# Fitting a nanobody to ribosomal protein L5

The starting design is a nanobody modelled against 50S ribosomal protein L5 from Candidatus Comchoanobacteraceae, where it lies across several helices and their neighbouring loops. All structures and binding outcomes described here come from computation, not measurement.

Target: MTAIKASVSKNKVSAKTGSARQDIEKQVMKKYGLKSNMAVPKVIKVTVNMGLGQNANDKKELENALQEMALITGQKPVVTKVRKSEANFKIRQGWPIGIKVTLRKERMDDFINYLLTMTMPAVREFRGIKKQSLDQQGNLSLGIPDQSVFRSIPFEMILSIHGLDITVTTSGRNREMSYDVLKLMGFPFIEKEEGGSNGN

Starting nanobody: EVQLQASGGGLVQPGGSLRLSCAASGITYRINVMSWYRQAPGKQREVVATITVGGTTMYQDSVEGRFTISRDMAKNTVYLQMNSLKPEDTAVYFCNAESLFSLPKQYWGQGTQVTVSS

Residues are numbered sequentially along each chain, not by an antibody scheme. The nanobody's CDR1 meets the target helix bearing Asp110 and Asn113, while CDR3 reaches a hydrophobic patch around target Ile112 and Met185. CDR2 and the framework follow the target's N-terminal loop. Each mutant is made from, and compared with, the best design so far, called the parent.

## CDR3 and its surroundings

The first substitution is Phe101→Tyr. The nanobody's Phe101 nestles among target Val43, Asp109, Ile112, Met185 and Phe187. Predicted binding is greatly reduced, and the mutant has no reliable placement on the target. This mostly nonpolar site probably lacks room or a good partner for the added hydroxyl.

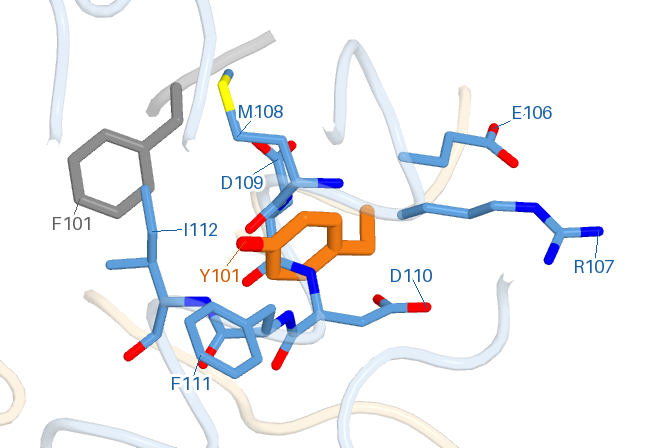
Phe101→Tyr on the parent's pose, with the old side chain in gray, the new one in orange and target residues Glu106 to Ile112 in blue. Each close-up shows one of several predicted models, with close polar atoms joined by dashes; the description keeps to bonds found in a majority of the models.

Phe101→Asn/Ser102→Thr changes the same ring along with its neighbour, a serine that touches target Lys105 and hydrogen-bonds to Asp109. The pair sharply reduces predicted binding, leaving the complex uncertain. A small, polar asparagine seems a poor replacement for the ring, though threonine may contribute too.

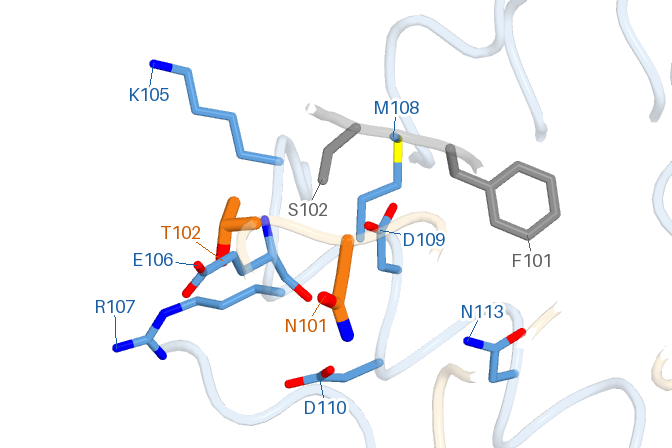
Phe101→Asn/Ser102→Thr on the parent's pose, near target Lys105, Asp109 and Asn113.

Further along CDR3, Gln106→Glu replaces an amide that hydrogen-bonds to the backbone of target Gly18. Predicted binding falls steeply, with no dependable pose. Glutamate has nearly the same shape, but its negative charge and inability to donate a hydrogen bond may not suit a backbone carbonyl.

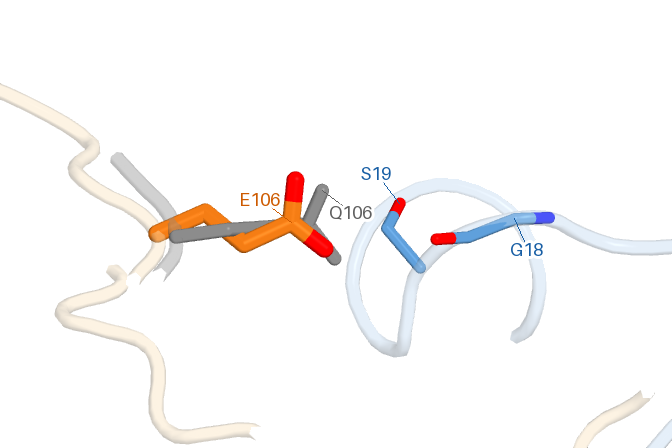
Gln106→Glu on the parent's pose, beside target Gly18 and Ser19.

## Along the Asp110 helix and the N-terminal loop

Ile31→Leu alters a CDR1 residue that only grazes target Asn113. Predicted binding is greatly reduced, and no clear arrangement emerges. So marginal a contact does not explain the loss.

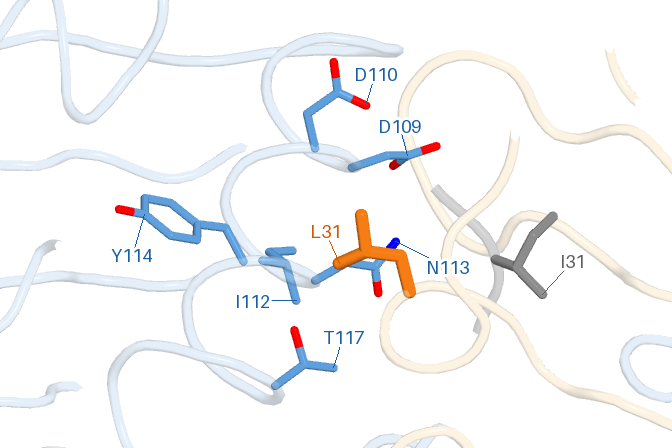
Ile31→Leu on the parent's pose, near target Asp110, Asn113 and Thr117.

The next mutant is Thr56→Asp/Tyr59→Leu/Ser99→Arg. In the parent, Thr56 brushes target Asn11 and Lys183, Tyr59 forms backbone hydrogen bonds with target Asn11 and Val13, and Ser99 just reaches target Asp109. The result is a large drop in predicted binding and an unresolved pose. Either new charge, or the missing ring, could be responsible.

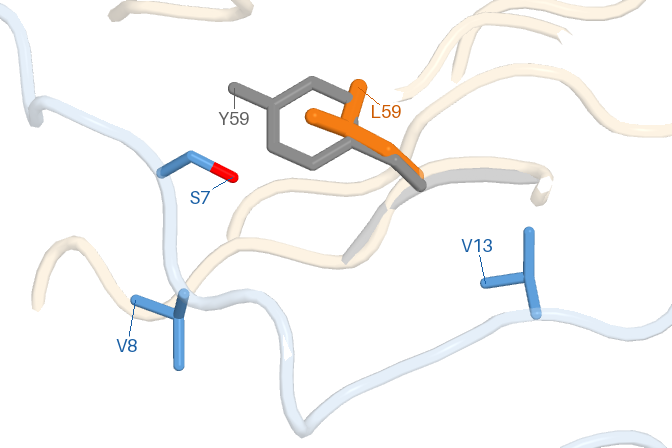
Tyr59→Leu on the parent's pose, with target Ser7, Val8 and Val13.

Phe101→Tyr/Ser102→Asn revisits the ring in the hydrophobic patch and the serine bonded to target Asp109. Predicted binding is strongly reduced, and the nanobody cannot be placed with confidence. Tyrosine alone does similar damage, and asparagine evidently fails to rescue it.

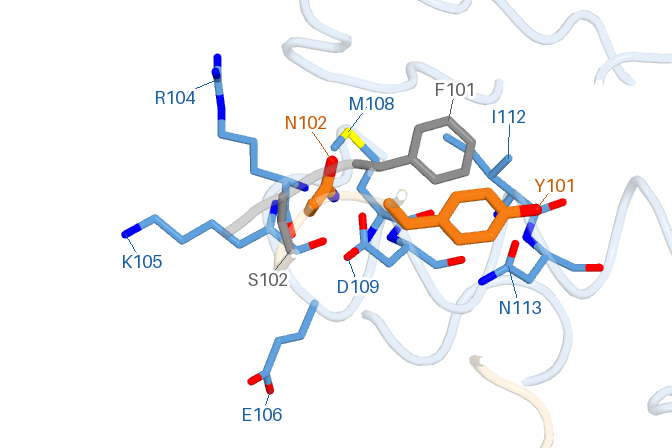
Phe101→Tyr/Ser102→Asn on the parent's pose, near target Lys105, Asp109 and Ile112.

In CDR1, Arg30→Lys exchanges a residue that forms a salt bridge with target Asp110 and bonds through its backbone to Asn113. Predicted binding is reduced, and the new contacts are uncertain. Since lysine keeps the charge, arginine's reach or its broad hydrogen-bonding tip probably matters.

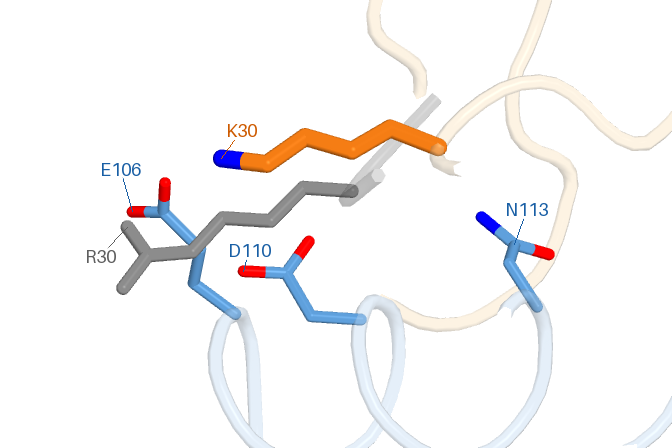
Arg30→Lys beside target Glu106, Asp110 and Asn113.

Tyr29→Phe/Gly55→Phe/Tyr59→Trp spans CDR1 and CDR2. The nanobody's Tyr29 rests on target Asp110 and bonds through its backbone to Asn113. Its Gly55 has no consistent partner, and its Tyr59 pairs with the backbone of the target's N-terminal loop. Predicted binding is improved, and this mutant becomes the parent.

Trp59 keeps the backbone pairing and adds packing against target Val8. Phe29 stays on target Asp110 without the backbone bond, while Phe55 finds no lasting contact. Elsewhere, nanobody Pro104 and Gln106 settle against target Arg21 and Ser19, respectively. The larger tryptophan ring may help, but its share cannot be separated from the others.

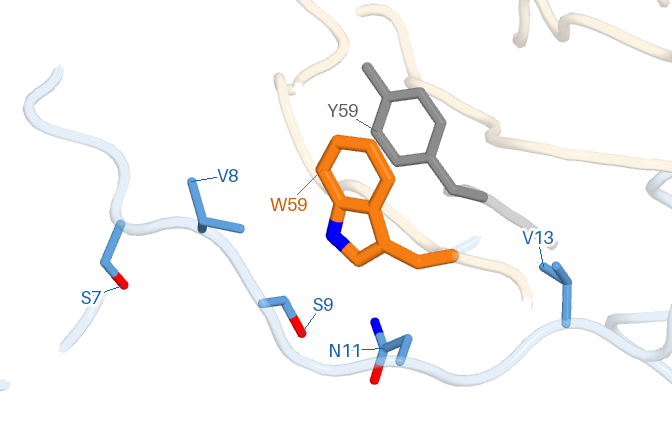
Tyr59→Trp with target Val8, Asn11 and Val13.

Phe29→Arg puts a positive charge in place of the ring lying on target Asp110. Predicted binding is essentially unchanged, so the parent keeps phenylalanine. Arginine forms a salt bridge with Asp110 and restores the backbone bond to target Asn113. Meanwhile, nanobody Val53 trades target Leu116 for Asn113, Gly54 loses a backbone bond to target Gly186, and Asp61 stops packing against target Lys12. The gains and losses may simply cancel.

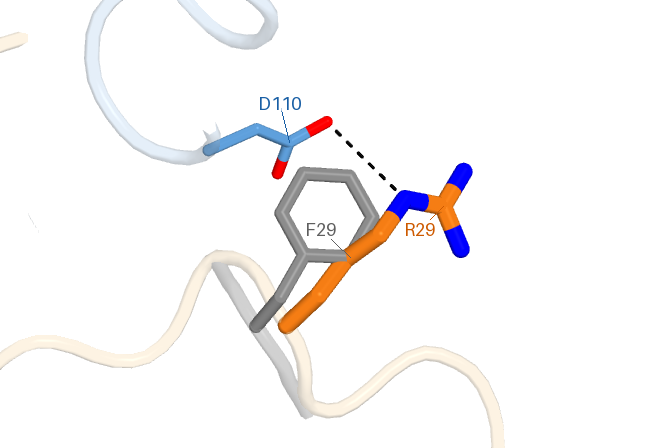
Phe29→Arg beside target Asp110, with the parent overlaid on the mutant's pose.

## CDR2 at the Gly186 loop, and the base of CDR3

Gly54→Ala/Ser99→Tyr enlarges two small nanobody residues. Gly54 bonds backbone to backbone with target Gly186, whereas Ser99 has no steady partner in this parent. Together they improve predicted binding, and both are carried forward.

Ala54 sits against target Gly186 and Pro188. Tyr99 lies across target Asp109, Asp110 and Asn113, hydrogen-bonding to Asp110 and the Glu106 backbone. Nanobody Asn32 gains a bond to the backbone of target Met185, although Phe101 and Gln106 lose their packing against target Asp109 and Ser19. Both new side chains plausibly fill unused space, but neither is tested alone.

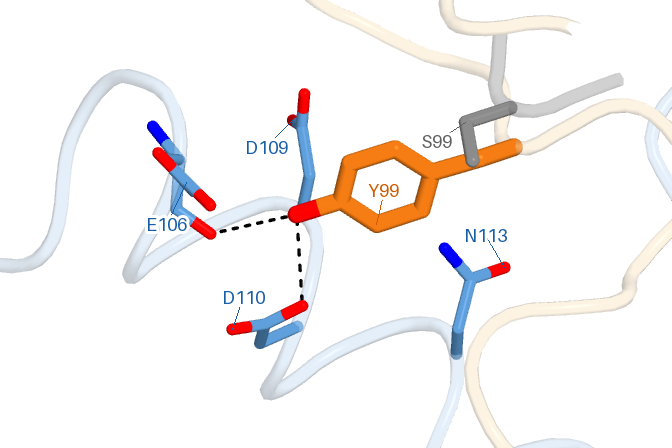
Ser99→Tyr with target Glu106, Asp109, Asp110 and Asn113.

Glu98→Lys reverses the charge of a residue that touches target Ser19 and Ala20 and hydrogen-bonds to the backbone of Ala20 and Arg21. Predicted binding is heavily reduced, with no trustworthy pose. Backbone NH groups at the start of a helix welcome a carboxylate, so lysine likely forfeits a well-matched helix cap.

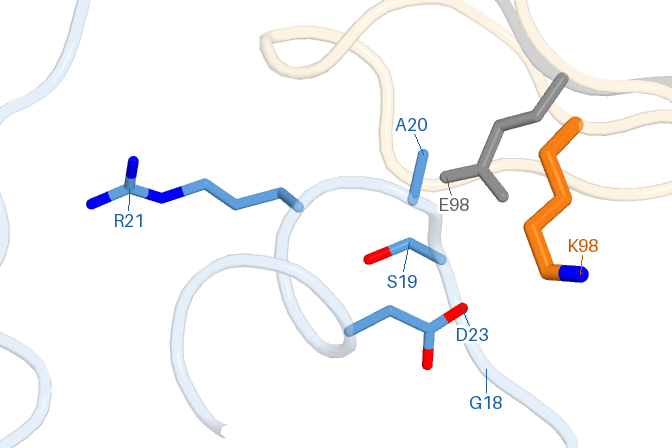
Glu98→Lys near target Ser19, Ala20 and Arg21.

In CDR2, Thr52→Asn changes a side chain that leans on target Gly186. Predicted binding improves, making this the new parent. Asn52 retains that contact and adds hydrogen bonds to the backbone of target Lys183 and Leu184. Its amide probably reaches carbonyls at the helix end that threonine's hydroxyl cannot.

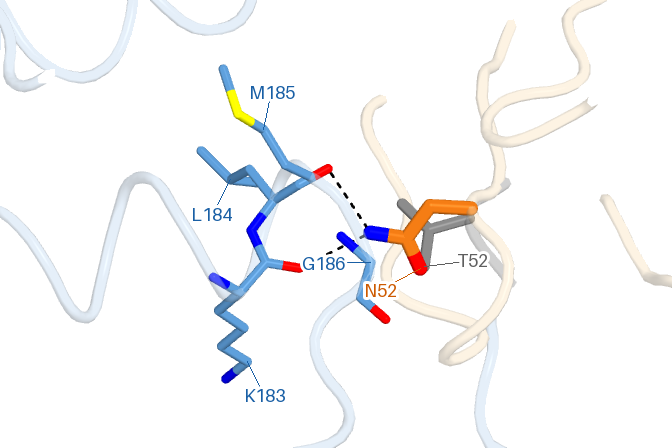
Thr52→Asn with target Lys183, Leu184, Met185 and Gly186.

## Side chains facing Tyr114, Leu184 and Asp109

Phe29→Arg now appears in the current parent, where the ring touches target Tyr114 as well as Asp110. Predicted binding is greatly reduced, and the pose becomes unclear. The same substitution is neutral in the earlier parent, so context seems to matter. Perhaps the ring's packing now counts for more, or nanobody Tyr99 leaves arginine less room around target Asp110.

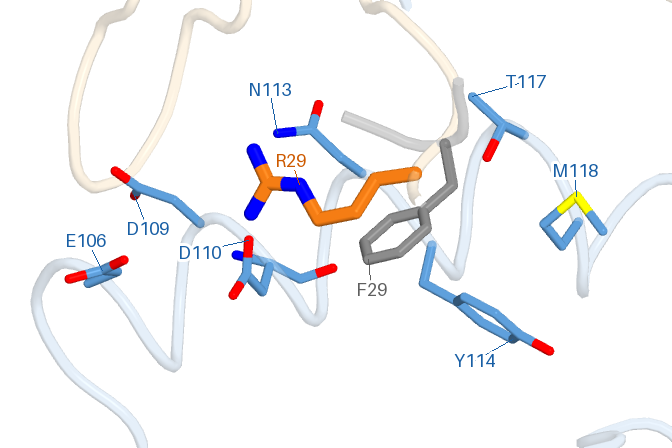
Phe29→Arg on the parent's pose, near target Asp110, Asn113 and Tyr114.

Met58→Lys replaces a CDR2 side chain lodged among target Val13, Asp23 and Leu184. A large reduction in predicted binding follows, without a well-defined complex. Even with an aspartate nearby, placing a charge between nonpolar side chains is probably costly.

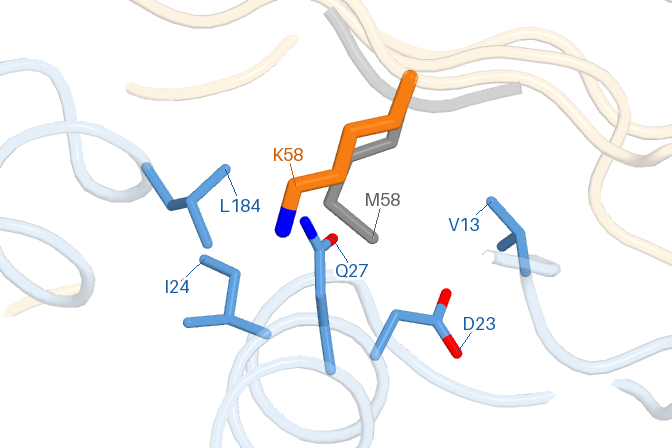
Met58→Lys on the parent's pose, with target Val13, Asp23 and Leu184.

Ser102→Tyr swaps out the CDR3 serine that touches target Lys105 and hydrogen-bonds to its backbone and to Asp109. Predicted binding drops sharply, and the mutant's position is uncertain. Tyrosine keeps a hydroxyl, but its bulky ring likely carries that group well past serine's partners.

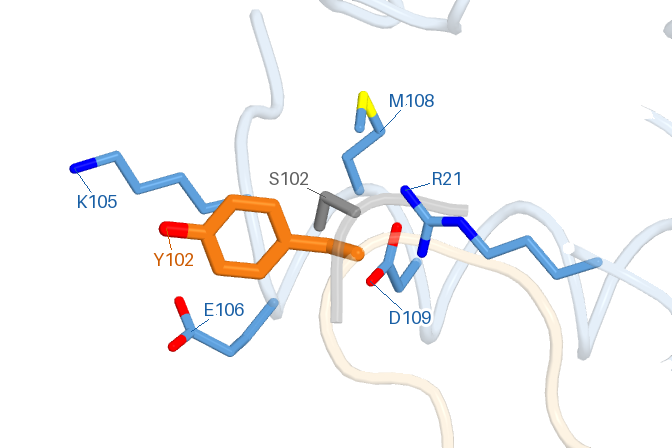
Ser102→Tyr near target Lys105, Glu106 and Asp109.

## The interface as a whole

The best design carries Tyr29→Phe/Thr52→Asn/Gly54→Ala/Gly55→Phe/Tyr59→Trp/Ser99→Tyr, and its predicted binding is greatly improved over the start, with a confidently modelled interface.

Final nanobody: EVQLQASGGGLVQPGGSLRLSCAASGITFRINVMSWYRQAPGKQREVVATINVAFTTMWQDSVEGRFTISRDMAKNTVYLQMNSLKPEDTAVYFCNAEYLFSLPKQYWGQGTQVTVSS

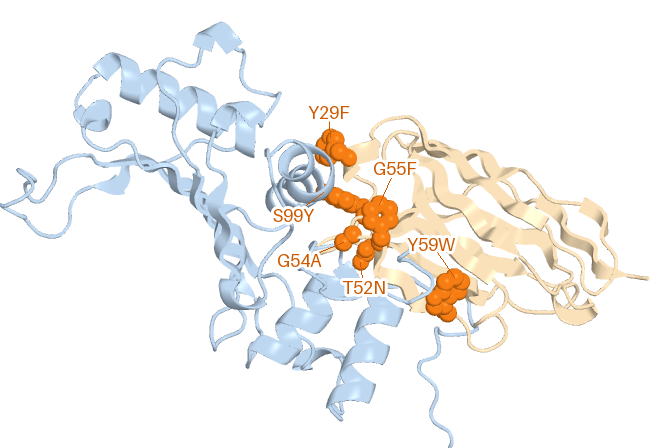
The final complex, with the target in pale blue, the nanobody in pale orange and side chains that differ from the start as orange spheres.

The predictions favor a binder that combines nonpolar packing with hydrogen bonds to this target's exposed backbone. On the nanobody, Phe101 and Met58 supply the packing, while Glu98 offers a carboxylate and Asn52 and Gln106 offer amides to the backbone. Around the target's acidic Asp109 and Asp110, the preferred partners are a small hydroxyl at binder position 102 and arginine at 30. Phe29, Ala54, Trp59 and Tyr99 also belong to favored combinations, though none is introduced alone.

The same predictions argue against polar groups at binder position 101, bulk at 102, lysine at 30, 58 or 98, an acid at 106, and arginine at 29 in the final setting. Even Ile31→Leu is disfavored, so a similar-looking side chain should not be assumed safe.